# An antibody Fv against a Streptomyces DUF4873 protein

The target is a DUF4873 domain-containing protein from Streptomyces, and the binder is an antibody Fv.

Target sequence: MTERFTYSGSATIGGVQLPNVRLQENAPDGGLRSWEGSARFSASDTPEGFPGDLEGPQSVLIELPDGRTGQVLVTSIGFNGAHWSVGLLGTGPAPK

Starting design: VH: EVTLKESGPALVKPTQTLTLTCTFSGFSLSTTDYLIGWIRQPPGKALEWLANILWDDDKHYNPSLKNRLTISKDTSKNQVVLTMTNMDPVDTATYYCARGDFDNEIVWGQGTMVTVSS VL: DIQMTQSPSSLSASVGDRVTITCLASEDIKKVVAWYQQKPGKAPKLLIYAAKYLQSGVPSRFSGSGSGTDYTLTISSLQPEDFATYYCQQSPSSSWTFGGGTKVEIK

Modelled complex:
């Protein structure tokens, strides 16, 4: 299997629906497959419940609109004065 | 280390146009995901936001002042420029520029005092 | 346009005191609130972003809390270097609004 997982759209992360989530799988040179992603959205699109307790050492559930699921760590939450940026690191199989 | 320096005239006469320049060091306007803002503070008074410009040239202005303000960036000079038309003595203030990015670093310049008088 | 009402406008406190400063927004600002410290003759310094996250290098005696329209900055044990003016700032749109400031003075 050489097909790489990617996703772009909304996703529910730790019970919080985030817009503009991008996920991708990395598999350099046939090594261990990993996946990671981010969410980026304007302050005016701040979801209800965000940021909550999303950033932390525990993996949380990520749910895609089509029912695919996975586990992610929220590695960072930043704000540049107008936009949010959320870092995501897959901690189990990619939601394929 | 990112630093910002405001420059412009210390004295402006009423009705003149003020032009302020923010020059960046340790950071390039050709990068992405930043916001540059201008804020002023009259002596002894609160901070007042003036304008923001984002890396993609999206611009936002204080609604009460928007007819007087123009913000732009000159990537080749690594500068952001603010102009404010029809200056009045009530516009006397320290003017600051500030930069935000997603690494949660907000850096302000030292500010430049602008006095508007005859 | 969103208004920020900051209170108190000033307070007097002693070293070691717990200090609480509040900001009320005219509408729900979804925790998109920053807190700044400003000393005379200096530019403001960011303390807290997103209502509760501490900026790098800021002492842990500073904390932020709140939701909806009500937000609070707390200094758990006031130190001599904390005598300054504090401002809240909202940015749920790309437009910013500052509170009127709170001057913290030595009693």
């Amino acid at each position: 299997m050489t097909e790489r997982f990617t996703y772009s759209g909304s996703a529910t992360i730790g019970g919080v629906q985030l817009p503009n989530v991008r996920l991708q799988e990395n598999a350099p040179d046939g090594g261990l497959r990993s996946w990671e992603g981010s969410a980026r959205f304007s302050a005016s699109d701040t979801p209800e419940g965000f940021p909550g307790d999303l950033e932390g050492p525990q993996s949380v559930l990520i749910e895609l609109p089509d029912g695919r699921t996975g586990q992610v760590l929220v590695t960072s939450i930043g704000f540049n004065g107008a936009h949010w940026s959320v870092g995501l690191l897959g901690t189990g199989p990619a939601p394929k | 280390e990112v630093t910002l320096k405001e420059s412009g005239p210390a004295l402006v006469k009423p009705t003149q146009t003020l032009t302020l320049t923010c020059t960046f060091s340790g950071f390039s306007l050709s990068t992405t995901d930043y916001l540059i803002g201008w804020i002023r503070q009259p002596p002894g008074k609160a901070l007042e936001w003036l304008a923001n410009i984002l890396w993609d040239d999206d611009k936002h202005y204080n609604p009460s002042l928007k007819n007087r303000l123009t913000i732009s960036k000159d990537t080749s000079k690594n500068q952001v420029v603010l102009t404010m038309t029809n200056m009045d003595p009530v516009d006397t203030a320290t003017y600051y520029c500030a930069r935000g990015d997603f690494d949660n670093e907000i850096v302000w310049g030292q500010g430049t005092m602008v006095t508007v008088s005859s | 346009d969103i208004q920020m009402t900051q209170s108190p406008s000033s307070l007097s406190a002693s070293v070691g005191d717990r200090v609480t400063i509040t900001c009320l927004a005219s509408e729900d600002i979804k925790k998109v609130v920053a807190w700044y410290q400003q000393k005379p003759g200096k530019a403001p310094k960011l303390l807290i972003y997103a209502a509760k996250y501490l900026q790098s290098g800021v002492p842990s005696r500073f904390s932020g809390s709140g939701s909806g329209t009500d937000y609070t900055l707390t200094i758990s044990s006031l130190q001599p270097e904390d005598f300054a003016t504090y401002y809240c700032q909202q940015s749920p749109s790309s437009s910013w609004t500052f509170g009127g400031g709170t001057k913290v003075e030595i009693k």

The site combines strand residues (Arg40, Ile77 to Phe79, His83 to Ser85) with the short loop from Asn80 to Ala82 and other loop residues, including Ser44, Thr46 and Pro51. Antibody residues always carry HC or LC, for heavy or light chain, while unprefixed residues belong to the target. Numbering runs sequentially along each chain and follows no antibody scheme. The structures and outcomes are all predictions, with no experimental data behind them.

## The contacts around Phe79 and its neighbours

The first variant combines HC W55T in CDR-H2 with LC K30L and LC V32K in CDR-L1 and LC Y53K in CDR-L2. It ranks worse than the starting design, which serves as the current lead. Originally, HC Trp55 rests on His83, LC Lys30 on Thr46, LC Tyr53 on Pro51, and LC Val32 on Phe79 and Trp84. The variant cannot be placed reliably, so its contacts are unknown. Losing aromatic surface and bringing a charge to a hydrophobic patch are both plausible costs.

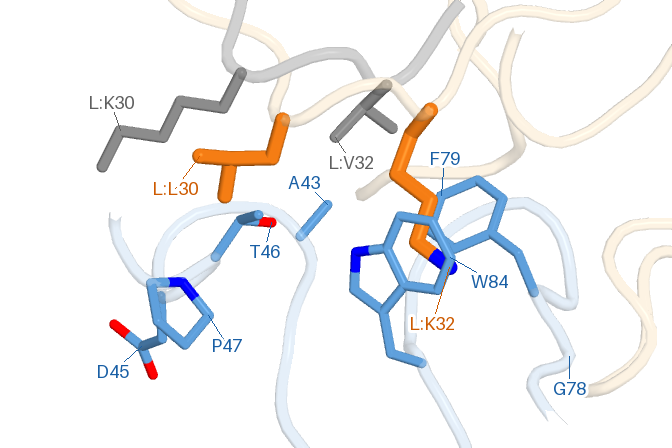
LC V32K and LC K30L are overlaid on the earlier pose near target Thr46, Phe79 and Trp84, with old side chains gray, new ones orange and target residues blue. Throughout, dashed lines are the polar contacts of just the one model drawn; the text follows the consensus of the predictions, so the two can differ.

The next variant carries HC D33N in CDR-H1, HC F102S and HC N104S in CDR-H3, and LC Y53W. It is a poorer predicted binder. In the current lead, HC Asp33 forms a salt bridge with Arg40, HC Asn104 hydrogen-bonds to the Phe79 backbone, and HC Phe102 nestles among Arg40, Phe79, Asn80, His83, Trp84 and Ser85. No dependable pose emerges, but removing a charge while shrinking the CDR-H3 side chains probably sacrifices much of this.

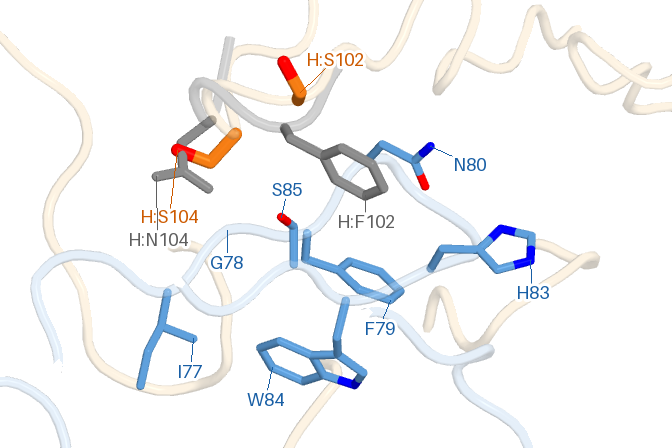
HC F102S and HC N104S are overlaid on the earlier pose beside target Phe79, Asn80, His83 and Trp84.

Combining HC D33E, HC N104L and LC V32I with LC P92D in CDR-L3 is predicted to destabilize the complex. The new arrangement is uncertain, leaving only chemistry as a guide. Glutamate keeps the charge that paired with Arg40 but changes its reach, leucine has no side-chain hydrogen bond to offer Phe79, and isoleucine adds bulk beside Phe79 and Trp84. Aspartate also introduces a charge where the LC Pro92 backbone bonded to Ser44.

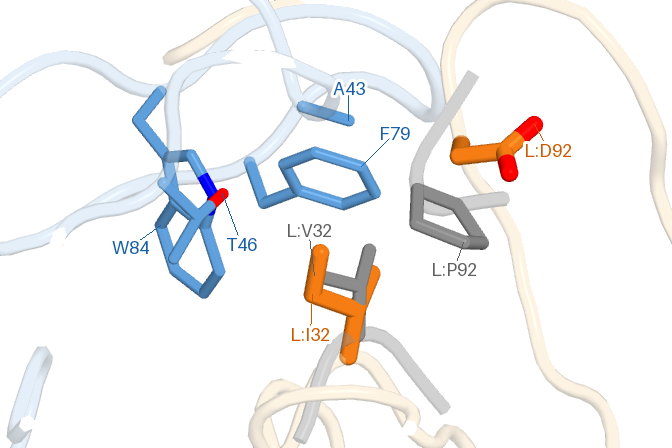
LC V32I and LC P92D are shown with target Ala43, Thr46, Phe79 and Trp84.

A variant with just LC V32M and LC P92D also comes out behind in the prediction. Its binding geometry is unresolved. Methionine may fit Phe79 and Trp84 less neatly than the compact valine, or aspartate may be costly to strip of water near Ser44. The effects cannot be separated, and the starting design remains the current lead.

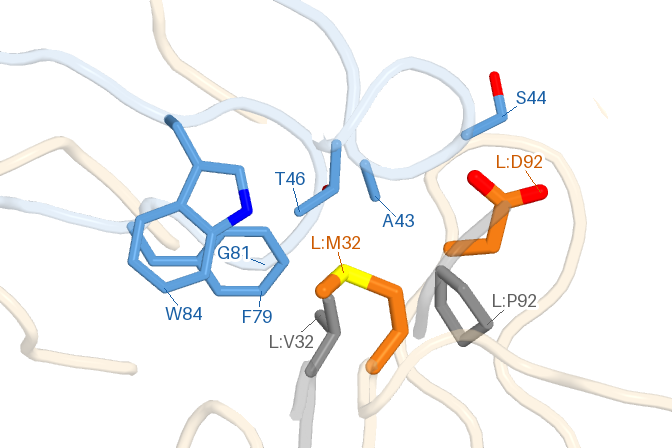
LC V32M and LC P92D appear beside target Ser44, Phe79 and Trp84.

## The heavy chain at Arg40 and Asn80

Pairing HC D33G in CDR-H1 with HC G100A in CDR-H3 gives a better predicted binder. HC Gly33 gives up the Arg40 salt bridge but keeps the hydrogen bond to Asn80, which uses the antibody's backbone and needs no side chain there. HC Ala100 packs against Asn80, which glycine only grazed.

The interface also shifts elsewhere. HC Phe102 gains contact with Gly78 and LC Lys30 bonds to the Ser44 backbone, while LC Lys31 leaves Pro51 and LC Lys52 loses its links to Gly52 and Asp53. Closer central packing may outweigh those losses, though neither mutation can be credited alone. Both are carried forward in the current lead.

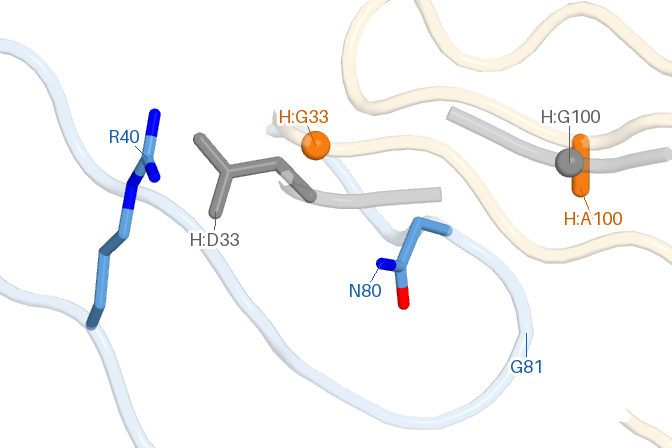
HC D33G and HC G100A are shown with target Arg40, Asn80 and Gly81.

With HC F102D alone, the Fv is expected to be a far weaker binder. The phenylalanine ring spanned Arg40, Gly78 to Asn80, and His83 to Ser85, and the variant has no well-defined pose. In this background, a small charged group apparently cannot make up for that broad packing.

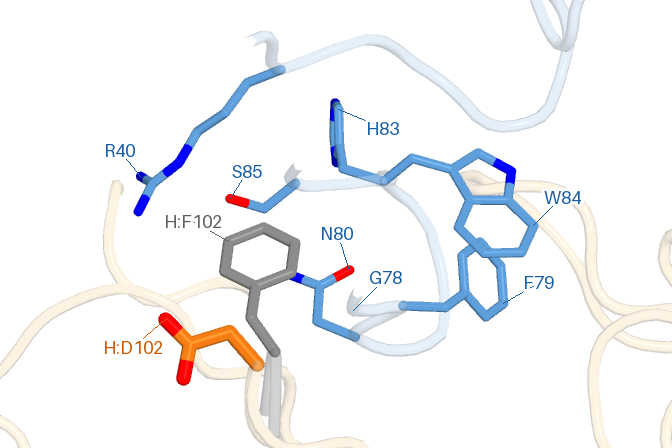
HC F102D is overlaid on the earlier pose among target Arg40, Phe79, His83, Trp84 and Ser85.

HC A100K, also a single mutation, ranks far worse than the current lead. Alanine fitted a methyl group against Asn80. The lysine variant cannot be positioned with confidence, but a reasonable inference is that this spot lacks room for a long, charged side chain.

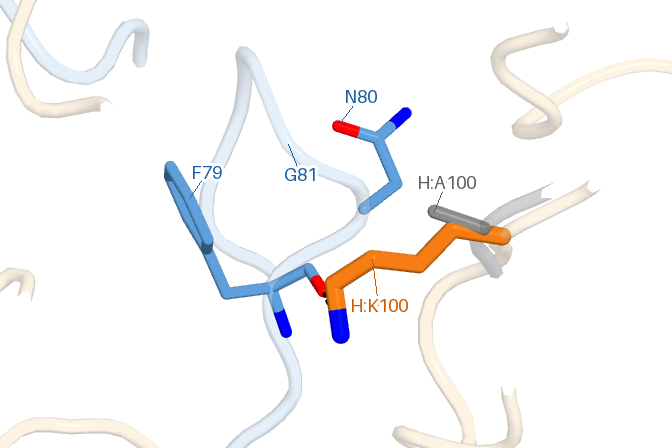
HC A100K is shown beside target Phe79, Asn80 and Gly81.

## CDR-L3 at the Ser44 loop

LC P92L is predicted to stabilize the complex. Proline lay against Ala43 and made a backbone-to-backbone hydrogen bond with Ser44. Leucine preserves that bond and packs against Ser44 itself. Its larger nonpolar side chain, or its freer backbone, may let the loops meet more comfortably, without the charge that aspartate brought in earlier variants. LC Leu92 joins the current lead.

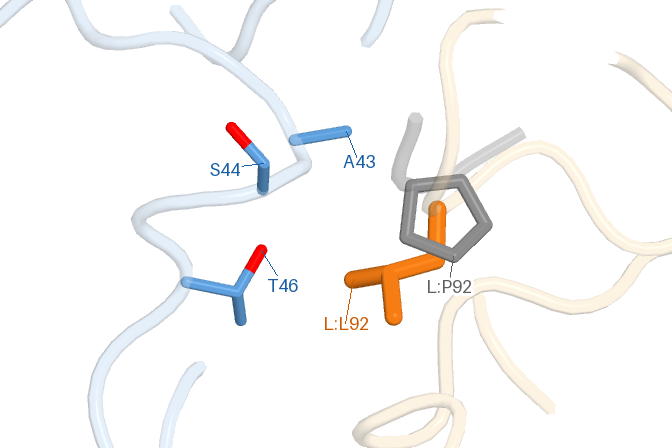
LC P92L is shown with target Ala43, Ser44 and Thr46.

## CDR-H3 along the strands and CDR-L2 at Pro51

Together, HC A100G and HC F102D come out behind in the prediction. HC Asp102 forms a salt bridge with Arg40 and both hydrogen-bonds to and packs against Ser85, but the ring's wider contacts disappear. HC Gly100 merely brushes Asn80, where alanine had packed. The new polar interactions seem insufficient here to repay the lost packing.

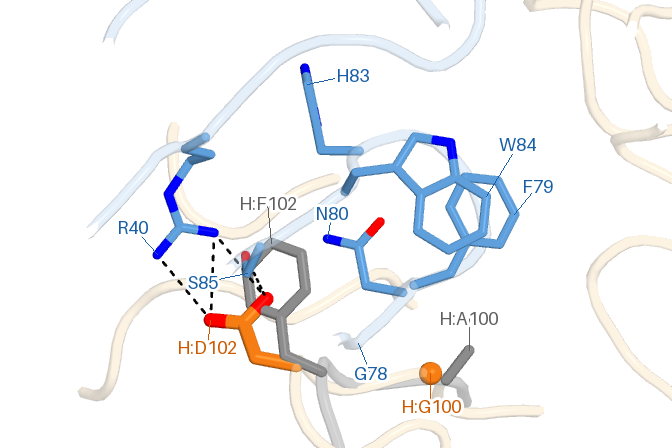
HC F102D and HC A100G appear with target Arg40, Phe79, Asn80 and Ser85.

The variant with HC N104Q and LC Y53P is expected to be a weaker binder. In the current lead, HC Asn104 hydrogen-bonds to the backbones of Ile77 and Phe79 and lies against Gly78, while LC Tyr53 covers Pro51 and bonds to the Gly52 backbone. Neither replacement holds a consistent target contact. Glutamine's extra methylene may put its amide out of register with the strand, and proline offers neither an aromatic face nor a hydroxyl.

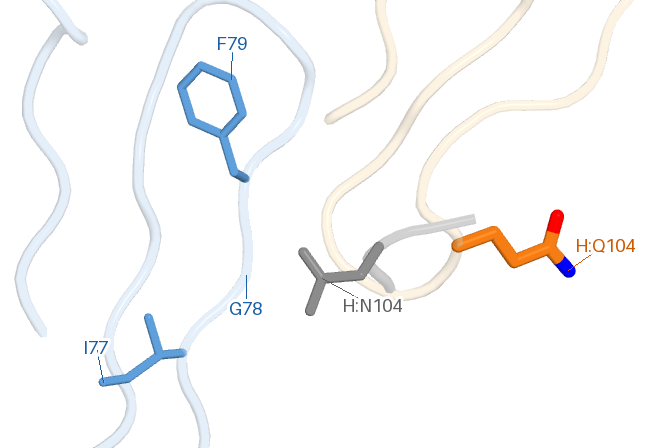
HC N104Q is shown alongside target Ile77, Gly78 and Phe79.

Another variant combines HC A100G, HC F102D and HC I106F, all in CDR-H3, with LC Y53F. It comes out ahead in the prediction and becomes the current lead, with all four mutations retained. HC Asp102 again trades broad packing for an Arg40 salt bridge and contact with Ser85. HC Gly100 only skims Asn80, as does HC Phe106, whose predecessor had no lasting contact. LC Phe53 stays on Pro51 but loses the Gly52 bond. Elsewhere, HC Leu54 gains packing with His83, and HC Trp55 with Arg40 and His83.

Since HC A100G with HC F102D ranked worse on the same background, the difference lies with HC I106F, LC Y53F or both. Their own contacts do not explain it, although an indirect effect on how CDR-H2 sits is possible.

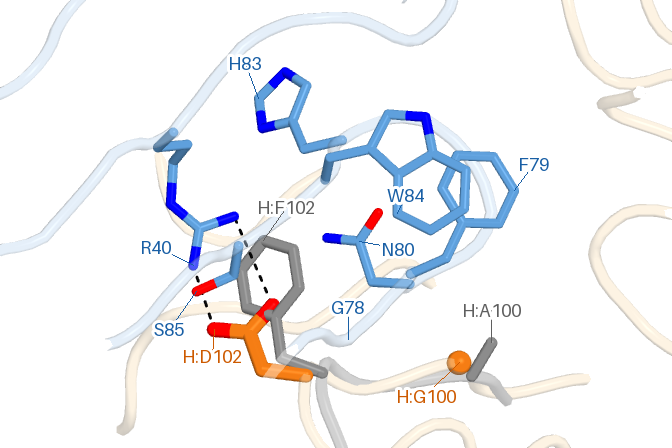
HC F102D and HC A100G are shown among target Arg40, Asn80, His83 and Ser85.

## Around the turn from Asn80 to His83

HC L54Y, in CDR-H2, makes a far poorer predicted binder. Leucine fitted against Ala82 and His83, whereas the tyrosine variant has no trustworthy pose. The longer, rigid ring probably crowds this turn.

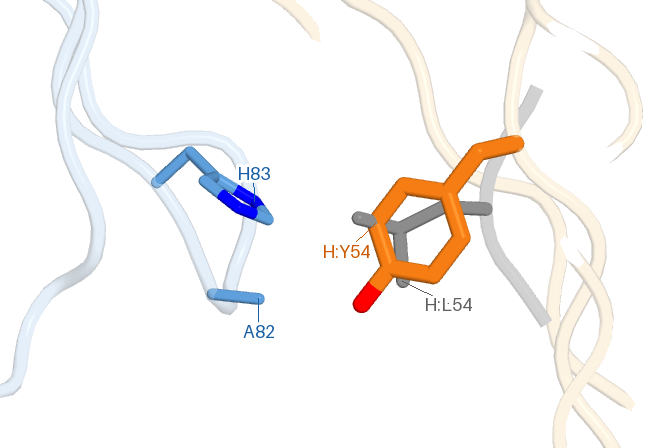
HC L54Y is shown beside target Ala82 and His83.

HC Y34L in CDR-H1, paired with LC S91I in CDR-L3, ranks worse. HC Leu34 loses tyrosine's glancing contact with Asn80. LC Ile91 keeps serine's contact with Phe79 and adds Gly81, and HC Phe106 settles onto Asn80. However, HC Leu54 leaves Ala82 and His83, and LC Lys30 leaves Thr46. The local gains appear to come at the expense of the wider fit.

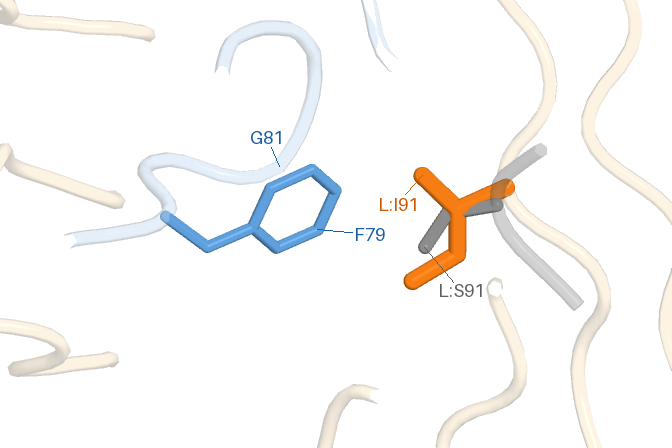
LC S91I is shown with target Phe79 and Gly81.

The combination of HC Y34A, HC L54F, HC G100A and LC F53K is predicted to destabilize the complex severely. Its contacts cannot be assigned reliably. An aromatic ring again replaces the leucine on Ala82 and His83, and the ring on Pro51 is removed, making both changes plausible causes. The other mutations alter positions that hardly reached Asn80, and HC Ala100 was present in earlier leads.

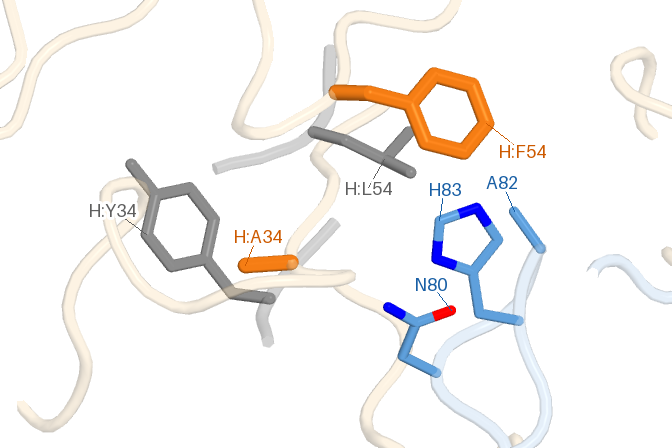
HC L54F and HC Y34A are overlaid on the earlier pose near target Asn80, Ala82 and His83.

A variant with HC Y34F and HC L35M in CDR-H1, plus HC D101N and HC D102F in CDR-H3, is expected to be a weaker binder. HC Phe102 recovers broad packing but forfeits the Arg40 salt bridge, and HC Phe106 gains packing with Phe79 and Asn80. HC Met35 keeps Asn80 and Gly81 but loses Ala82, while HC Trp55 leaves His83. Contacts at HC positions 34 and 101 stay marginal. The losses may outweigh the gains, but this mixture does not show that phenylalanine itself is harmful.

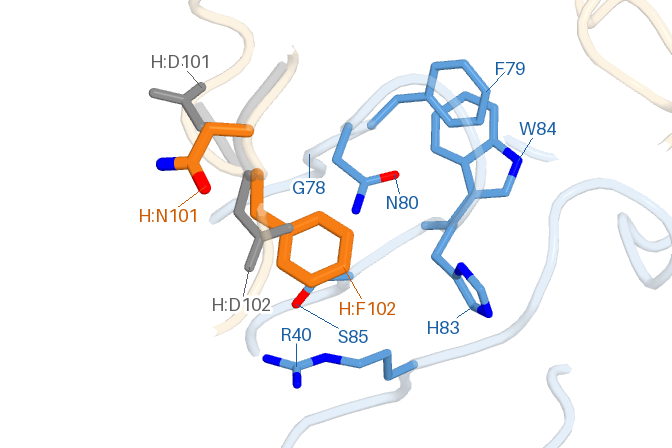
HC D102F and HC D101N appear with target Arg40, Phe79, Asn80, His83 and Ser85.

## The interface as a whole

The best design is the variant that added HC A100G, HC F102D, HC I106F and LC Y53F, and it ranks far better than the start, with a confidently predicted interface. Because HC position 100 returns to glycine, its net mutations are HC D33G, HC F102D, HC I106F, LC Y53F and LC P92L.

Final design: VH: EVTLKESGPALVKPTQTLTLTCTFSGFSLSTTGYLIGWIRQPPGKALEWLANILWDDDKHYNPSLKNRLTISKDTSKNQVVLTMTNMDPVDTATYYCARGDDDNEFVWGQGTMVTVSS VL: DIQMTQSPSSLSASVGDRVTITCLASEDIKKVVAWYQQKPGKAPKLLIYAAKFLQSGVPSRFSGSGSGTDYTLTISSLQPEDFATYYCQQSLSSSWTFGGGTKVEIK

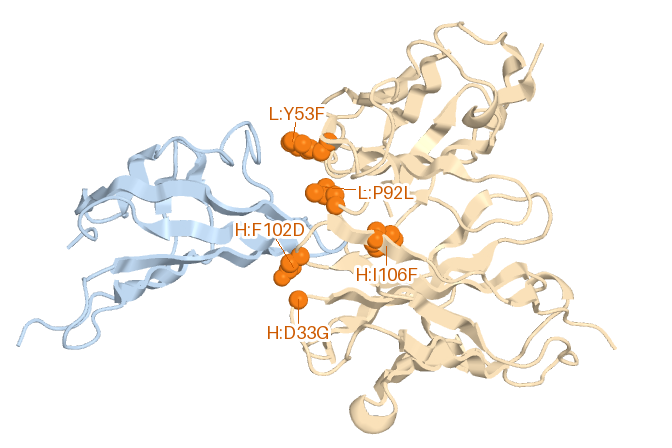
The whole final complex shows the target in pale blue and the binder in pale orange, with side chains that differ from the start as orange spheres.

The predictions favor a close fit around the target's Asn80 to His83 turn, with aliphatic HC Leu35 and HC Leu54, aromatic HC Trp55 and LC Trp96, and a small glycine or alanine at HC position 100. Hydrogen bonds involving backbone atoms frame that packing: HC Gly33 to Asn80, the short amide of HC Asn104 to Ile77 and Phe79, and nonpolar LC Leu92 to Ser44. Compact LC Val32 and LC Ser91 suit Phe79, and an aromatic ring at LC position 53 suits Pro51.

At HC position 102, the preference depends on context. Phenylalanine supplies broad packing, while aspartate pairs with Arg40 and comes out ahead only alongside HC Gly100, HC Phe106 and LC Phe53.

The clearest things to avoid, according to the predictions, are lysine at HC position 100, tyrosine at HC position 54, and aspartate introduced alone at HC position 102. Enlarging LC Val32, replacing HC Asn104, placing an acid at LC position 92 and removing the aromatic ring at LC position 53 also look unfavorable, though that evidence comes only from combined mutations.